The target is the Arm DNA-binding domain-containing protein from Bacteroides fragilis.

Target sequence: MANLFITIVPTKKMLNGKHKVRIAVSHNLATRYIPTNIIIDAENEFKNGKVVKRPDKDILNARLKKIYDMYYERCMKIEYANTLTCTQLIKYCIFAESR

Starting nanobody (VHH), numbered sequentially along the chain: QVQLVESGGGLVQAGGSLRLSCAASGNISFIAIAGWYRQTPGSQRELVATILGIDYLDAGNTNYVDSVKGRFTISGDNAKNTVYLQMSSLKPEDTAVYYCNLDNYLTDDDDDNDYWGQGTQVTVSS

Predicted complex (target, then binder):
């Protein structure tokens, strides 16, 4: 079963010092940190899986939850997921036949 | 190895429209996030637009730099590994080389899967 959570990777800063918020996917002893287009200005604007300390935090957290829920729902639909690598699992989550 | 090919650039009059395409080929099986950037001589590349590769479009899944909001639209097709930028109401200040970027994930070792095209020139005459 894959574990998904919202995080930043503090050691991986953008050139301007900002941080991309990412969806971490842990599966079969590997973790991949998938970027989102949600960017925060500093490490201290993220705590316990949520954006904090900025006026737009509620909007950003709502968008992050929507992104998280889309990945989560697609990952849970994958049959025989234990036969897949983490990267293969993510591919199927992104490329799933939802249309 | 992955190759990104931008197309659709060219010369256009102010007020005109262009549609850029970015097709990914080679050893790439999915796109987590894609974007368009632009650069003028002597400046850093600037972000223009981003879109999540997960097959879902709404206001939360795209972002634009303020100077292009309402004029440019980013879209994607995961089945074709292709990203588009529809540009309308073009201004001389939009003149730049436009680059597409595909960004997938970091590993445990902080290795990026970050790919860039060679760029396509957009020139907007007054």
């Amino acid at each position: 079963m894959a574990n998904l959570f919202i995080t930043i990777v503090p050691t991986k800063k953008m050139l301007n010092g900002k941080h991309k918020v990412r969806i971490a996917v842990s599966h079969n002893l590997a973790t991949r940190y998938i970027p989102t287009n949600i960017i925060i200005d500093a490490e201290n604007e993220f705590k316990n899986g949520k954006v904090v300390k900025r006026p737009d935090k509620d909007i950003l957290n709502a968008r992050l939850k929507k992104i998280y829920d889309m990945y989560y729902e697609r990952c849970m639909k994958i049959e025989y997921a234990n036969t897949l690598t983490c990267t293969q699992l993510i591919k199927y989550c992104i490329f799933a036949e939802s249309r | 190895q992955v190759q990104l090919v931008e197309s659709g650039g060219g010369l256009v009059q102010a007020g005109g429209s262009l549609r850029l395409s970015c097709a990914a080929s080679g050893n790439i099986s999915f796109i987590a996030i894609a974007g368009w950037y632009r650069q003028t001589p002597g400046s850093q590349r600037e972000l223009v637009a981003t879109i999540l590769g997960i097959d879902y479009l709404d206001a939360g899944n795209t972002n634009y730099v303020d100077s292009v909001k309402g004029r440019f639209t980013i879209s994607g097709d995961n089945a074709k590994n292709t990203v588009y930028l529809q540009m309308s109401s073009l201004k001389p200040e939009d003149t730049a080389v436009y680059y597409c970027n595909l960004d997938n994930y970091l590993t445990d070792d902080d290795d990026d899967n970050d790919y860039w095209g060679q760029g396509t020139q957009v020139t907007v005459s007054s």

All structures and binding outcomes here were predicted by computation, not measured.

Step 1 was L52->N, in the binder's CDR2, where leucine packed against target T36, N37 and I67. The modelled interaction got weaker. Asparagine only grazed target N37, and binder Y105 lost target I34. A polar amide was probably a poor substitute for leucine beside the nonpolar I67.

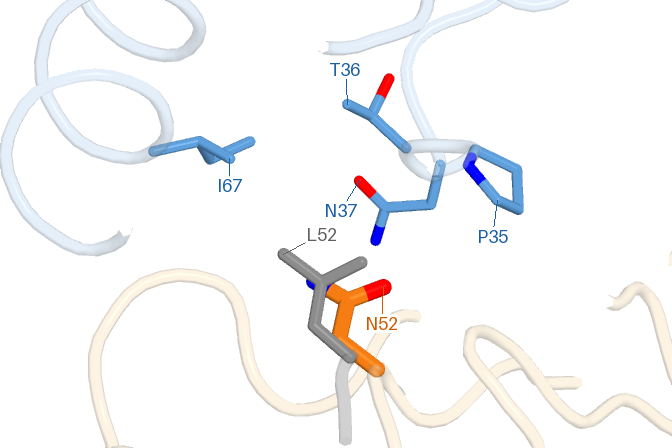
L52->N near target P35, T36, N37 and I67, with the old side chain gray, the new one orange and target residues blue. Each close-up shows one of several predicted models, with close polar atoms joined by dashes; some don't hold up in repeat predictions, and the text doesn't count them.

Step 2, D112->K, changed a CDR3 aspartate that formed a salt bridge with target K12. It was computed to be unfavorable. The lysine found no stable partner, plausibly because it put like charges together. Binder T50 gained contact with target N37, but binder I54 lost target M70 and Y71.

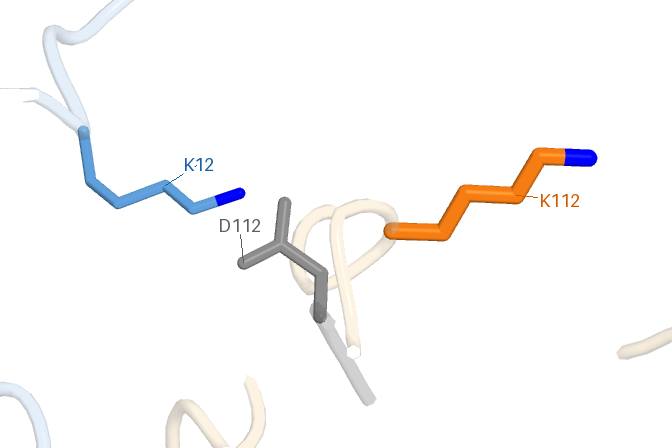
D112->K with target K12.

Step 3 combined F30->Y/I33->M/L52->F/Y105->M. In CDR1, F30 lay against the target's helical I90, K91 and I94, and I33 against P35, T36 and N37. L52 touched target T36, N37 and I67, while Y105 in CDR3 touched target R32, I34 and T87. The modelled interaction became far weaker. No reliable binding arrangement emerged, and the failure could not be assigned to any one edit.

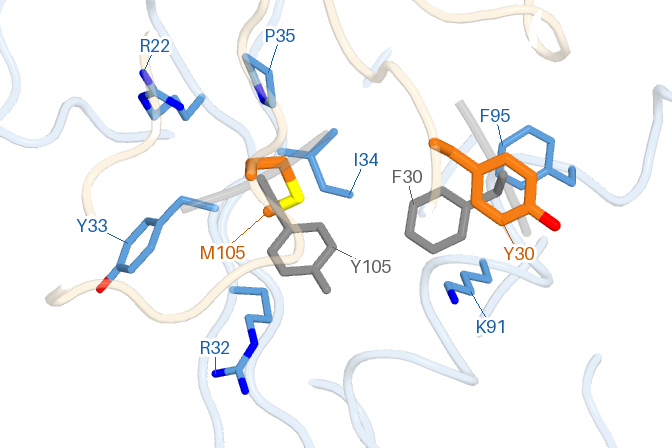
Y105->M and F30->Y with target R32, Y33, I34, K91 and F95.

Step 4 tested L52->F alone, replacing the leucine that rested on target T36, N37 and I67. This was computed to be unfavorable, and again the binder could not be placed with confidence. The ring may have been too bulky for the site, so being hydrophobic did not seem to be enough.

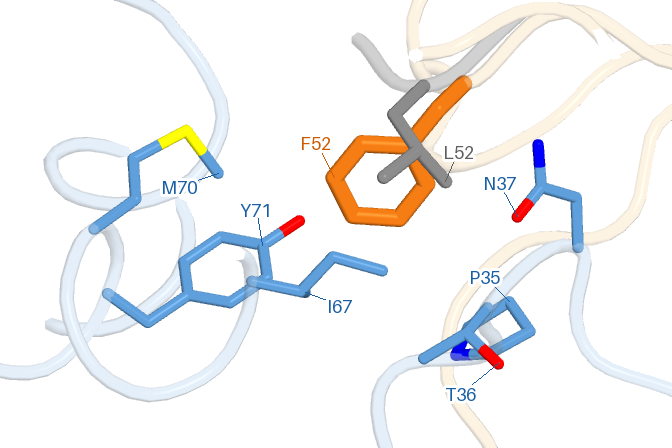
L52->F with target T36, N37, I67, M70 and Y71.

In step 5, A32->T enlarged a CDR1 residue that sat on target P35. The modelled interaction weakened. Threonine kept P35 and also reached target I34 and I94, but binder F30 lost target I90, and framework N61 and N63 lost their hydrogen bonds to target N37. The branched side chain may have nudged its neighbors out of place.

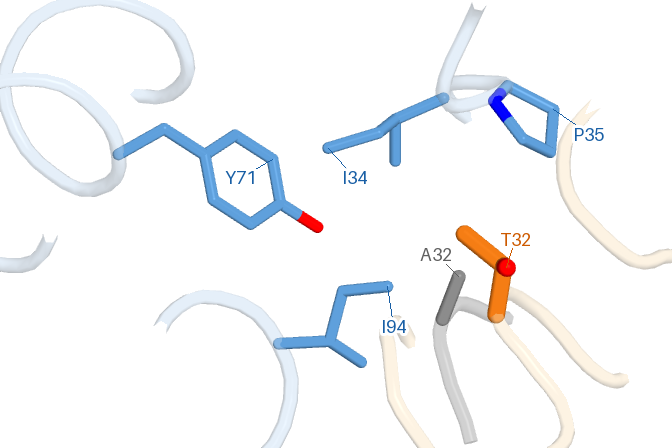
A32->T with target I34, P35, Y71 and I94.

Step 6 made I33->L/L52->I/G53->S/D55->N. I33 and L52 both packed on target T36 and N37, the former also on P35 and the latter on I67. In CDR2, G53 brushed target I94, and D55 brushed R74, I94 and R99. The modelled interaction got stronger, and this became the best design so far.

L33 added target K20 to its contacts, I52 kept the leucine's partners, and S53 and N55 stayed peripheral. Binder D108 gained a hydrogen bond to target Y33. Reshaping the aliphatic side chains without enlarging them may have improved the fit, though no edit was isolated.

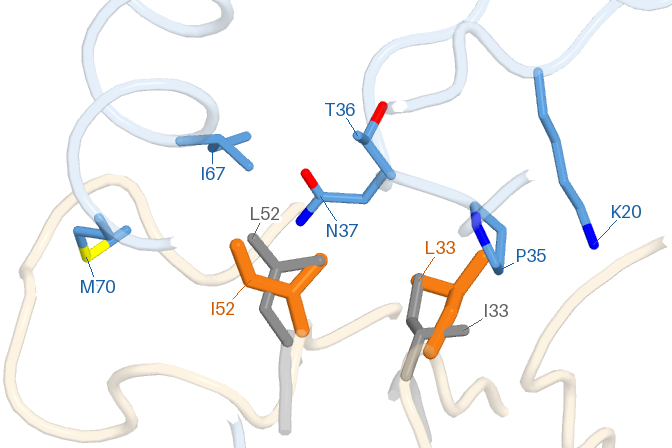
L52->I and I33->L with target K20, P35, T36, N37 and I67.

Step 7, I28->V, shortened a CDR1 residue that had no lasting contact with the target. The edit was computed to be unfavorable. Valine made no steady contact either, and binder Y105 lost target T87. The local contacts did not explain the result.

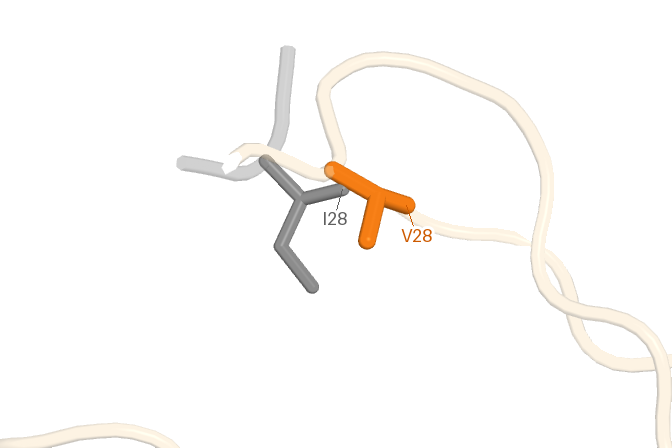
I28->V, with no target residue close enough to draw.

Step 8 introduced F30->T/S53->T/I54->L/L106->N. F30 packed on target I90, K91 and I94, S53 skimmed I94, and I54 in CDR2 lay on M70, Y71 and R74. L106 in CDR3 touched target V9, K12, R22 and Y33, with a backbone-to-backbone hydrogen bond to Y33. Together the edits weakened the modelled interaction.

L54 kept the old contacts and added target I94, but T30, T53 and N106 met the target only lightly. Replacing large hydrophobic side chains at 30 and 106 with smaller polar ones was a likely cost.

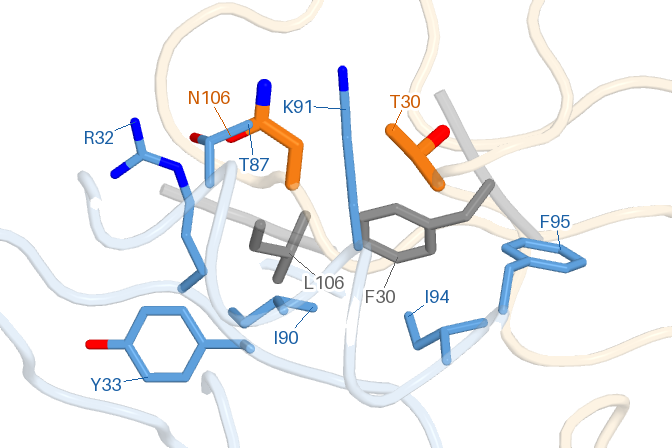
L106->N and F30->T with target R32, Y33, I90, K91 and I94.

Step 9 was D108->G, at the CDR3 aspartate hydrogen-bonded to target Y33. It was computed to be unfavorable. Glycine stayed only faintly in touch with Y33. Losing the bond probably mattered, and glycine may also have loosened the loop.

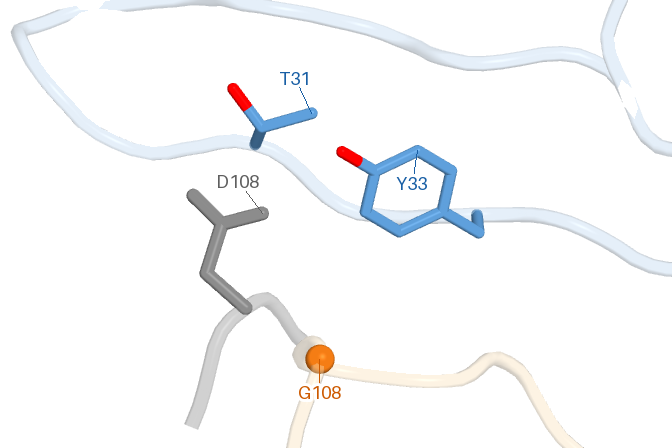
D108->G with target T31 and Y33.

Step 10 brought together L33->V/S53->I/D58->I/N104->K. L33 packed on target K20, P35, T36 and N37. The others made only glancing contacts: S53 with target I94, D58 in CDR2 with M70, and N104 in CDR3 with I34 and P35. The modelled interaction got much weaker, with no dependable placement of the binder. A shorter side chain at 33 or a lysine near the target's basic residues could have contributed, but there were no contacts to confirm either.

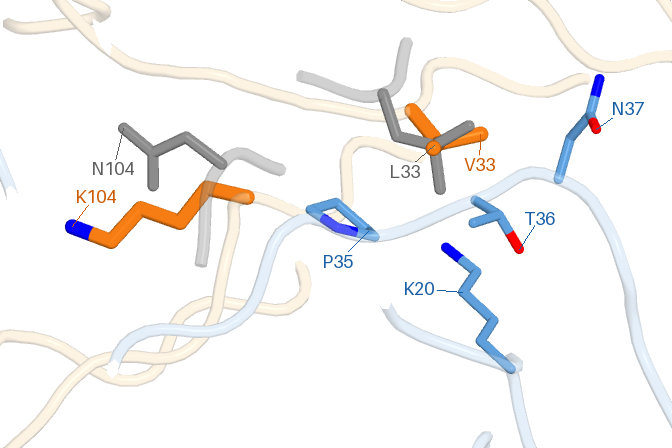
L33->V and N104->K with target K20, P35, T36 and N37.

Step 11 paired S53->M/L106->E. S53 lay at the edge of target I94, while L106 packed on V9, K12, R22 and Y33 and bonded to the Y33 backbone. The pair was computed to be strongly unfavorable. The binder shifted, leaving M53 without a steady partner and E106 just grazing target T87. Despite the basic target residues around the old leucine, glutamate formed no salt bridge, suggesting that this spot suited nonpolar packing better.

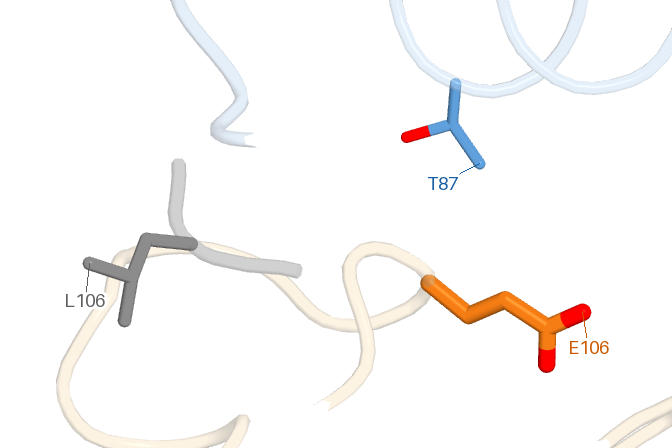
L106->E with target T87, the old binder overlaid on the new pose.

Step 12 made I54->A/D103->Y/N104->S/Y105->M. I54 rested on target M70, Y71 and R74. In CDR3, D103 formed a salt bridge with target K20 and packed on P35, N104 brushed I34 and P35, and Y105 packed on R32 and T87. A weaker modelled interaction resulted.

Y103 kept target P35 but lost the salt bridge, a plausible part of the cost. A54 touched target Y71 and I94 and made a backbone hydrogen bond to R74, S104 lost contact, and M105 lay on R32 and I90. Binder L106 also lost target V9, K12 and R22.

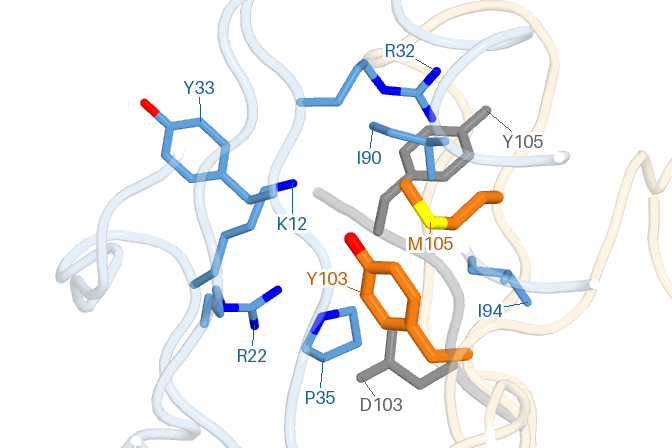
Y105->M and D103->Y with target R32, Y33, P35 and I90, the old binder overlaid on the new pose.

In step 13, L106->Q alone replaced the leucine nestled among target V9, K12, R22 and Y33. The modelled interaction weakened sharply. Glutamine held no stable contact, the binder moved, and its Y105, T107 and D108 lost target T87, R32 and Y33, respectively. This single edit suggested that the leucine helped seat CDR3, consistent with the results for designs carrying asparagine or glutamate there.

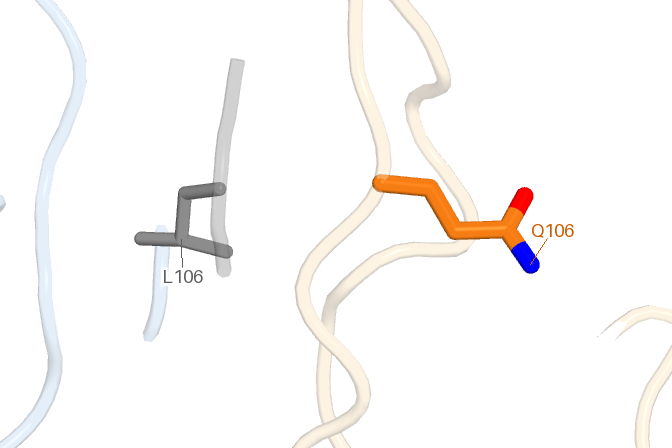
L106->Q, with the old binder overlaid on the new pose and no target residue close enough to draw.

Step 14, N104->A, trimmed the CDR3 residue that lightly touched target I34 and P35. It was computed to be favorable and was carried into the best design so far. Alanine had no steady contact itself, but the binder settled differently. Its F30 reached target T87, N101 hydrogen-bonded to K20, and Y105 bonded to the Y33 backbone. Some contacts were lost, including binder L106 with target V9. The benefit was probably indirect, through the shape of the loop.

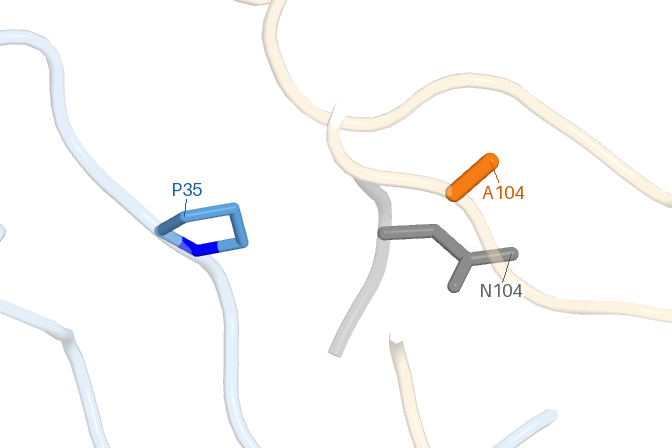
N104->A with target P35.

Step 15 was F30->Y/D114->S. F30 now packed on target T87, I90, K91, I94 and F95, and D114 in CDR3 formed a salt bridge with target K20. The modelled interaction stayed about the same, and the edits were not kept. Tyrosine held the ring's contacts apart from T87, while serine only skimmed K20. Gains elsewhere, such as binder D112 packing on target P35, may have balanced the losses.

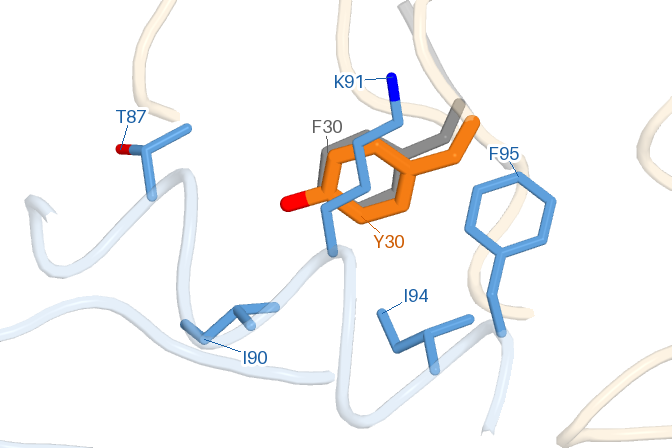
F30->Y with target T87, I90, K91, I94 and F95.

Step 16, L33->F, altered the CDR1 leucine lying on target K20, P35, T36 and N37. The edit was computed to be roughly neutral and was left out. Phenylalanine kept those partners and reached target I39, but binder N101 lost its hydrogen bond to target K20. The site appeared to have room for a ring without benefiting from it.

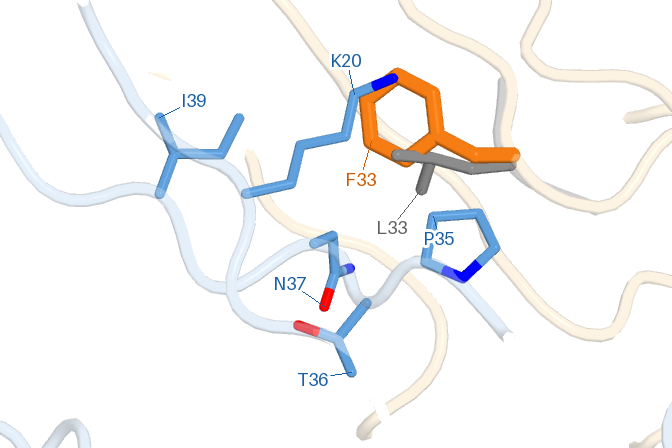
L33->F with target K20, P35, T36, N37 and I39.

Step 17 made D111->E/D114->S in CDR3, where the aspartates formed salt bridges with target K12 and K20, respectively. The modelled interaction grew stronger, and both edits were kept. E111 retained its bridge and also packed on target R32, while S114 only brushed K20. Binder S29 gained a hydrogen bond to target K91, and binder D110 lost its salt bridge to target R32. Since D114->S had also been part of a neutral step, glutamate's longer reach was a plausible cause, though it was never tested alone.

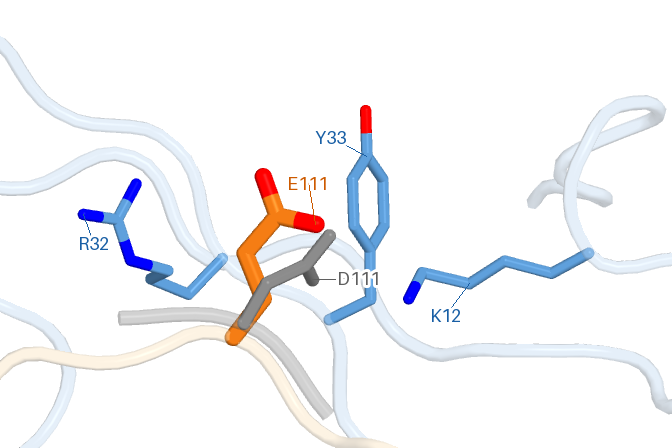
D111->E with target K12, R32 and Y33.

The best design overall carried I33->L/L52->I/G53->S/D55->N/N104->A/D111->E/D114->S, and its modelled interaction was far stronger than the starting design's, with a confidently predicted interface.

Final sequence: QVQLVESGGGLVQAGGSLRLSCAASGNISFIALAGWYRQTPGSQRELVATIISINYLDAGNTNYVDSVKGRFTISGDNAKNTVYLQMSSLKPEDTAVYYCNLDAYLTDDDEDNSYWGQGTQVTVSS

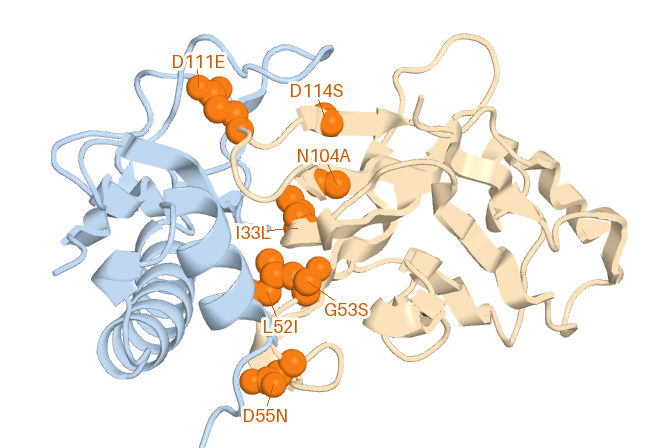
The final complex, with the target pale blue, the binder pale orange and side chains that differ from the start as orange spheres.

The predictions favored an aromatic ring at binder position 30 against the target helix from T87 to F95. Around target P35, T36 and N37, they favored alanine at 32, leucine or phenylalanine at 33, and leucine or isoleucine at 52, reaching I67. In CDR3, they favored acidic side chains facing the target's basic surface: D103 to K20, D108 to K91, E111 to K12, and D112 to K12 and R22. Alanine suited position 104, and Y105 lay on target T87 and I90.

The predictions disfavored asparagine or phenylalanine at binder position 52, threonine at 32, valine at 28, glycine at 108 and lysine at 112. They also disfavored polar replacements for L106, although that leucine was no longer among the main contacts in the final model.